The target is the CRISPR type III-B/RAMP module-associated protein Cmr5 from the TACK group, or possibly one domain of it.

Target sequence: MGSRASDPALDFALKCVSAVQSAYGTKGDVSKRFRARCRHLVESLYYSGLAYTLAYVVSKAGSSALNSALEAPVPDKIIEHVKQVKEAEEASYALYGAFLLVFLKQAGVSEVVGAKTVLDVLGNLNGSATAAIAEAKALRFAEWLKRLAEGIFEAE

Starting binder: SFFEYELDEDDFEDFTEEEREEVREELRQLSEIFHGMFLNNDDDDDDDDDEEFKEFKKAFSPKHVKEMFKKFQKDIKKNMKKKFKKRRKKKKK

All structures and changes in binding described here are predicted by a computational model, and none is measured.

The first candidate carries M68L, and it ranks far worse than the starting design, our initial reference. Met68, in the binder's third helix, rests against the target's Tyr52, Ala55, Tyr56 and Ser59. With leucine there, the model cannot place the binder reliably. Both residues are hydrophobic, so the likely issue is shape: methionine is long and flexible, whereas branched leucine adapts less easily to a surface.

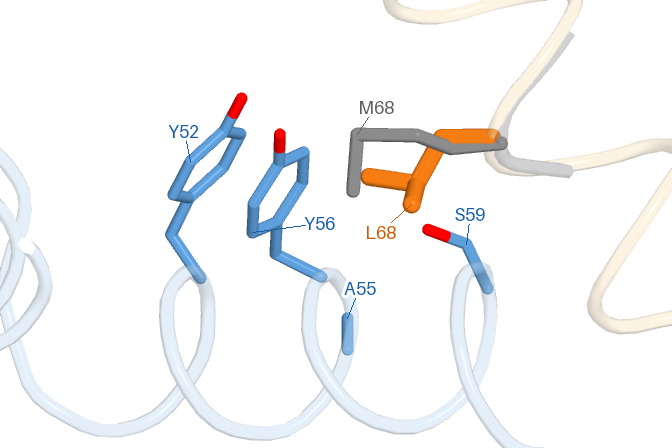
M68L beside target Tyr52, Ala55, Tyr56 and Ser59, with the old side chain in gray, the new in orange and target residues in blue. Here and below, any dashes link polar atoms that lie close in one sampled model; the text follows the consensus of the predictions, so the two can differ.

With D75Q, the modelled interaction gets much weaker. Further along the same helix, Asp75 lies against the target's Gly62 and Ser63 and hydrogen-bonds to both the backbone and the side chain of that serine. The candidate has no dependable bound structure. Glutamine is longer and uncharged, and probably cannot reproduce the geometry of the short carboxylate.

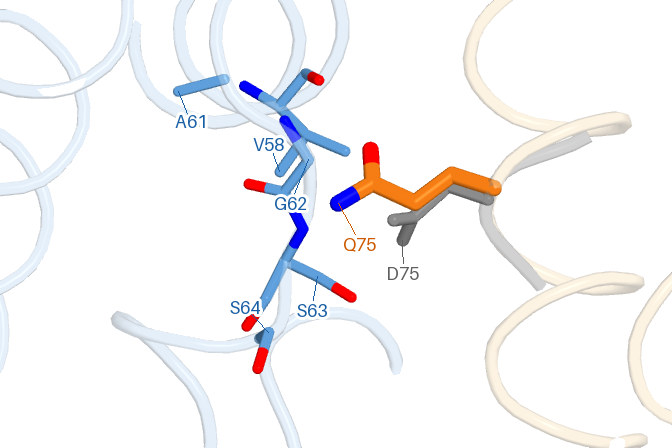
D75Q overlaid on the reference pose, near target Gly62 and Ser63.

L30M/A59F/F60Y/M68I also ranks far worse. In the reference, binder Leu30 contacts target Leu119 from the first helix, while in a loop Ala59 grazes Tyr52 and Phe60 meets Ser48 and Tyr52. The candidate's position on the target is uncertain. Another branched residue at 68 is a plausible cause, but the changes cannot be judged separately.

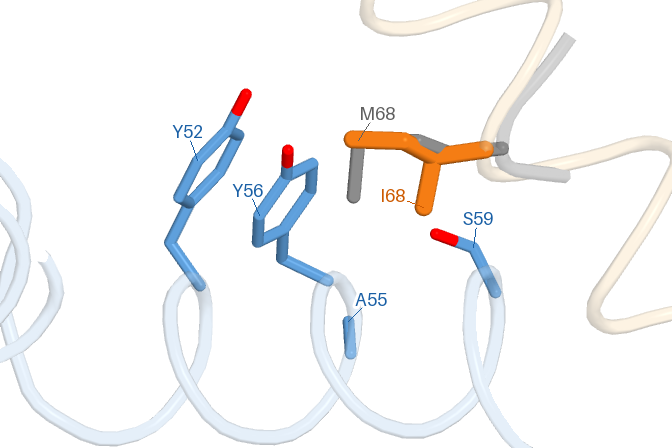
M68I with target Tyr52, Ala55, Tyr56 and Ser59.

Next, L30W/F34Y/M68Y/F72M makes the modelled interaction much weaker. Besides Leu30 and Met68, it replaces binder Phe34, which sits on target Ala55, and Phe72, which spans Ala55, Val58, Leu119 and Leu122. No trustworthy complex emerges. Adding bulk and hydroxyl groups while removing the ring at 72 may disturb a closely fitted nonpolar patch.

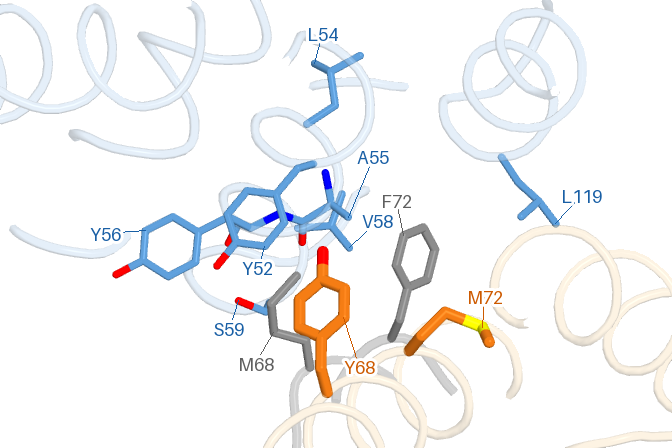
M68Y/F72M overlaid on the reference pose, among target residues including Tyr52, Ala55, Val58 and Leu119.

G36S ranks better. Gly36, in the binder's first helix, only brushes the target's Asn126, but serine forms a hydrogen bond with it. A small hydroxyl seems well suited to this polar loop residue, and serine is also generally easier than glycine to accommodate in a helix. This candidate becomes the reference.

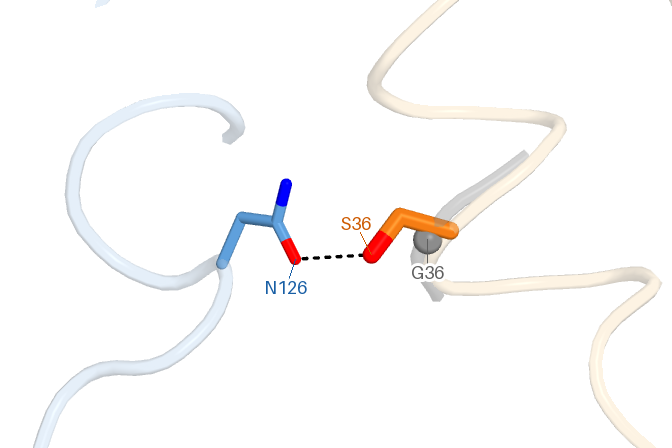
G36S next to target Asn126.

F53E leaves the ranking essentially unchanged. In the current reference, Phe53 of the binder's second helix hardly reaches target Tyr47, and glutamate makes no lasting contact at all. Since a large ring can be exchanged for a charge at no evident cost, the position appears peripheral. The reference keeps its phenylalanine.

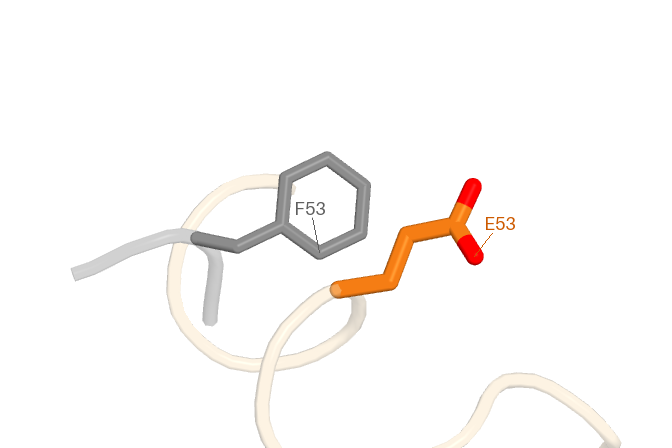
F53E with the reference overlaid on the new pose, where no target residue is near enough to be drawn.

With F60Y, the candidate ranks worse. The binder's Phe60 nestles against target Ser48 and Tyr52, whereas tyrosine loses Tyr52 and only skims Tyr47 and Ser48. The added hydroxyl presumably shifts the ring out of its seat. Elsewhere, binder Glu52 gains a contact with target Tyr47, but this does not make up the difference.

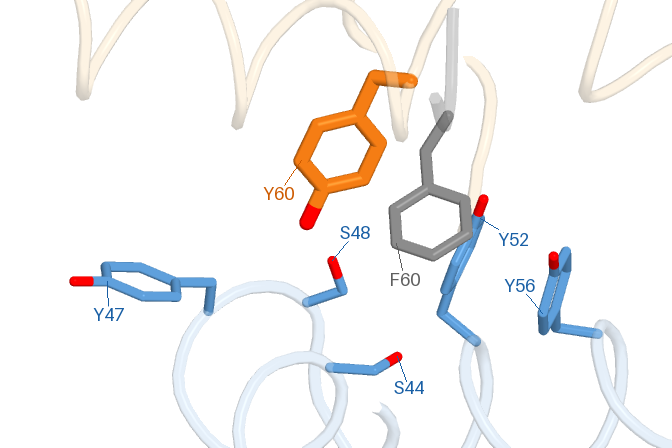
F60Y near target Tyr47, Ser48 and Tyr52.

The modelled interaction gets much weaker with Q29V/M37E/F56I/D75V. In the reference, binder Gln29 touches target Leu119, Met37 lies across Ala51, Leu125 and Asn126, and Phe56 meets Tyr47. The candidate cannot be positioned with confidence. Glutamate would bring a charge into largely nonpolar surroundings, and valine's side chain cannot supply the hydrogen bonds of Asp75, so either could contribute.

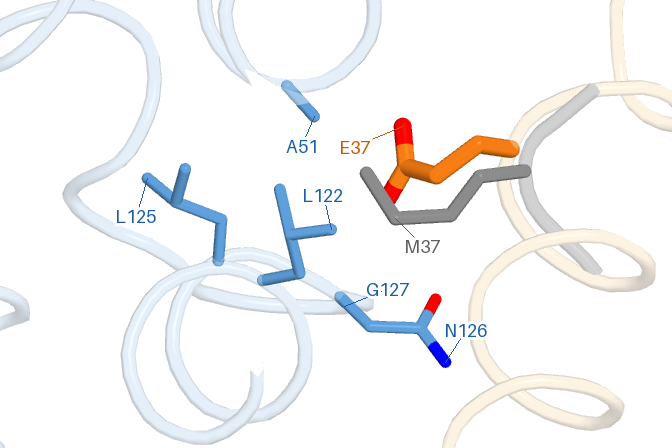
M37E overlaid on the reference pose, near target Ala51, Leu122, Leu125 and Asn126.

F56W ranks about level with the reference and is not adopted. Phe56, in the binder's second helix, contacts target Tyr47, and the larger tryptophan extends to His40, Glu43 and Ser44 as well. Covering more surface brings no predicted gain here, perhaps because these polar residues offer little to a mostly hydrophobic ring.

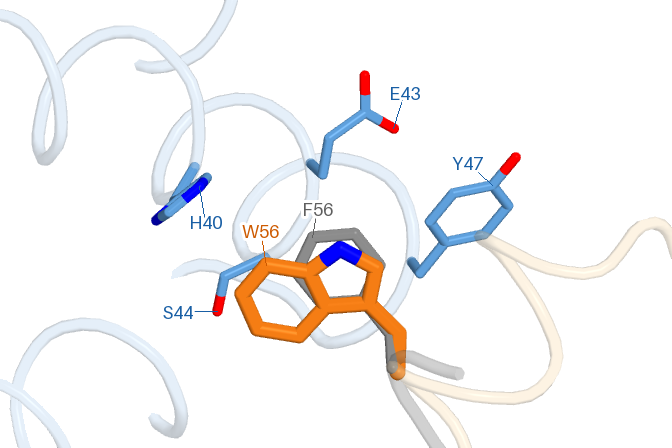
F56W alongside target His40, Glu43, Ser44 and Tyr47.

E26Y/H64I/M68H/K71Y ranks far worse. In the reference, binder Glu26 leans on target Leu119, His64 on Tyr56 and Lys71 on Ser59, with Met68 between the last two. The model finds no convincing arrangement for this candidate. A rigid, polar histidine may be a poor substitute for methionine, though any of the accompanying changes could share the blame.

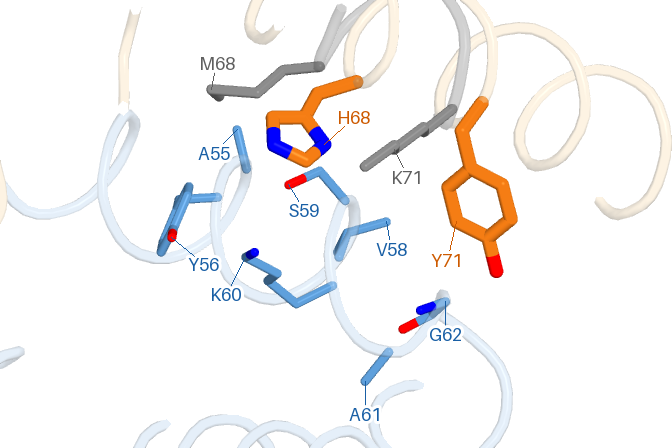
M68H/K71Y near target Ala55, Tyr56, Val58 and Ser59.

S36N makes the modelled interaction much weaker. Asparagine still touches the target's Asn126 but loses the hydrogen bond that serine made, while binder Met37 picks up a contact with target Tyr52. Glycine also lacked that bond, so its loss alone hardly explains so large a drop. The bigger side chain may crowd the site, although the contacts do not establish this.

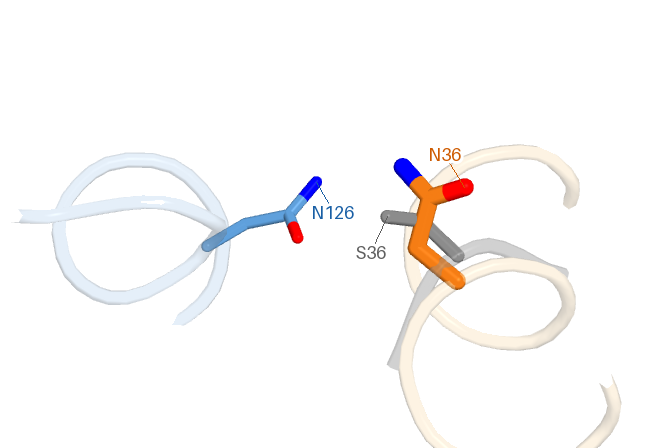
S36N next to target Asn126.

One position along, M37Y ranks far worse. The binder's Met37 fits against target Ala51, Leu125 and Asn126, and with tyrosine the binding mode becomes uncertain. Because this is a lone change, the loss can be assigned to it. The site probably needs a slim, flexible side chain and cannot accept a broad ring with a polar tip.

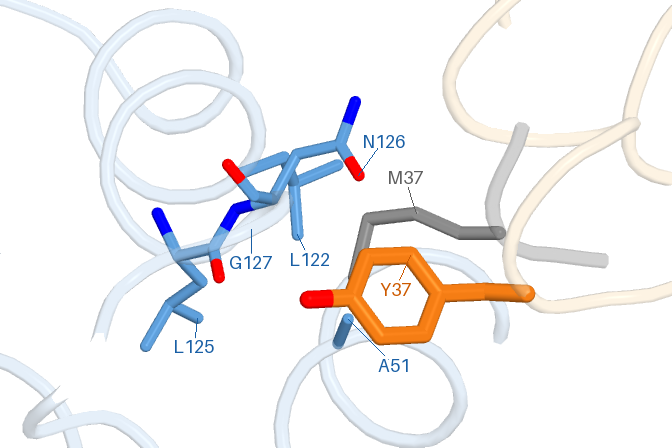
M37Y among target Ala51, Leu122, Leu125 and Asn126.

For L30G/D50S/E52L/F72M, the modelled interaction is much weaker and no reliable complex is predicted. Binder Asp50 and Glu52 have no consistent target contact in the reference, so suspicion falls on the other changes. Glycine removes the side chain that meets target Leu119 and may loosen the first helix, while methionine replaces the ring that covers Ala55, Val58 and Leu122.

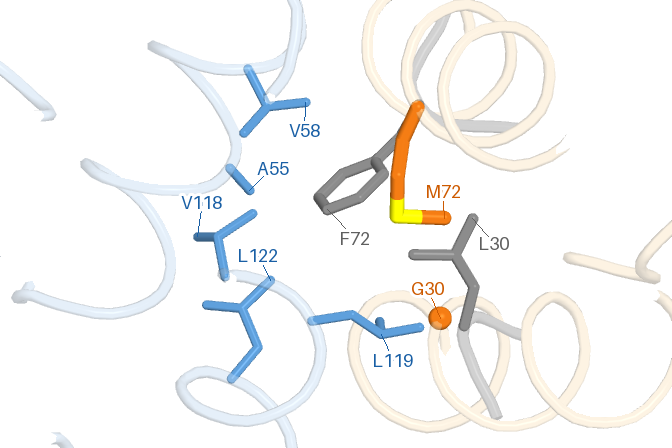
L30G/F72M overlaid on the reference pose, near target Ala55, Val58, Leu119 and Leu122.

I33E/F38M/F53W/F56G ranks far worse, with the binder's placement unresolved. In the reference's first helix, Ile33 lies on target Leu122 and Gly123, and Phe38 covers Ala51, Tyr52 and Ala55. Putting a charge on the former patch and taking a ring off the latter could both be costly. The changes at 53 and 56, near target Tyr47, cannot be disentangled from them.

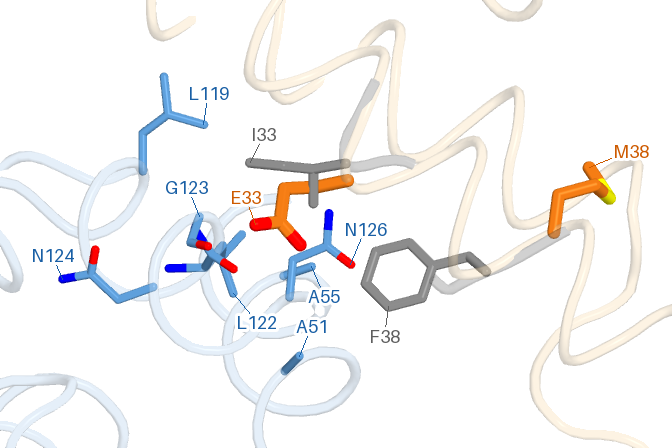
I33E/F38M overlaid on the reference pose, near target Ala51, Ala55, Leu122 and Gly123.

L30F/M37F/F53W/D75N likewise gives a much weaker modelled interaction and no credible bound structure. Rings replace the binder's Leu30 and Met37, which face target Leu119 and Leu125 respectively, and the outlying ring at 53 grows. Asparagine keeps the length of Asp75 but drops its charge. The result echoes M37Y and D75Q without isolating either position.

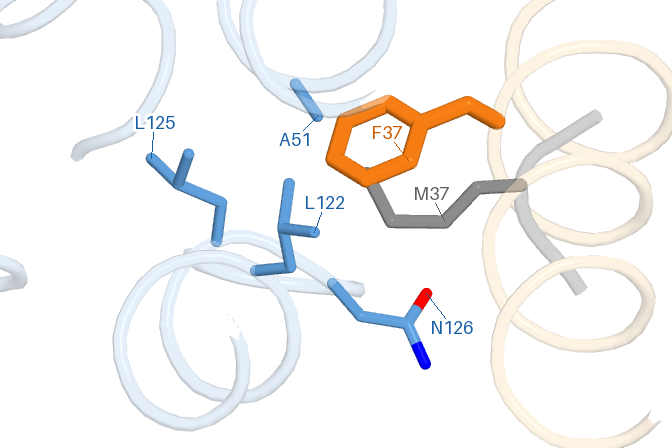
M37F with target Ala51, Leu122, Leu125 and Asn126.

With E26Q/Q29K/F53E/F56N, the modelled interaction gets much stronger. Binder Gln26 and Lys29 both keep their predecessors' contact with target Leu119, and Lys29 adds a salt bridge to Asp120. Lysine suits this spot because its hydrocarbon stem can lie on the leucine while its charged tip reaches the aspartate. Neutralizing Glu26 may also ease repulsion from that acid. Glu53 and Asn56 give up contact with target Tyr47. The salt bridge is an attractive explanation, but only F53E has been tried alone, and it made no appreciable difference. This candidate becomes the reference.

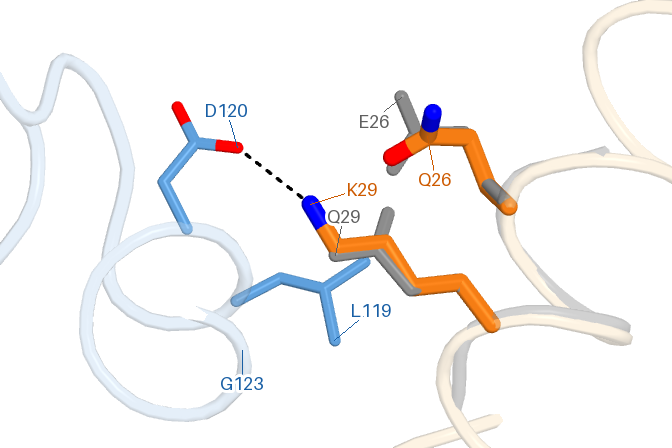
E26Q/Q29K near target Leu119, Asp120 and Gly123.

The best design overall is therefore E26Q/Q29K/G36S/F53E/F56N. It ranks far better than the start, and its interface is predicted with confidence.

Final binder: SFFEYELDEDDFEDFTEEEREEVREQLRKLSEIFHSMFLNNDDDDDDDDDEEEKENKKAFSPKHVKEMFKKFQKDIKKNMKKKFKKRRKKKKK

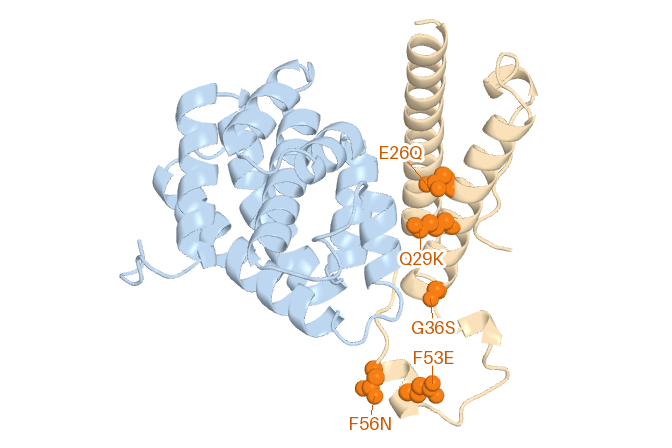
The whole final complex, with the target in pale blue, the binder in pale orange and the changed side chains as orange spheres.

For this target, the predictions favor a closely fitted hydrophobic center supplied by the binder's first and third helices. Leu30, Ile33, Phe34, Phe38 and Phe72 cover the target surface around Ala51, Ala55, Val58, Leu119 and Leu122, although their individual importance is untested. Single changes give firmer support to flexible methionines at 37 and 68, and to an unsubstituted phenyl ring at 60 against the target's Ser48 and Tyr52.

Around that center, the predictions favor polar side chains of the right length: aspartate at 75 for target Ser63, which binder Asn79 also hydrogen-bonds, and serine at 36 for target Asn126. Lysine at 29, paired with target Asp120, and neutral glutamine at 26 are supported as part of a combination. Binder positions 53 and 56 appear tolerant, and contact with target Tyr47 seems dispensable.

The changes to avoid are leucine at 68, tyrosine at 37 or 60, and longer amides at 36 or 75. Combinations that put charges or extra bulk into the nonpolar center are also predicted to fare poorly.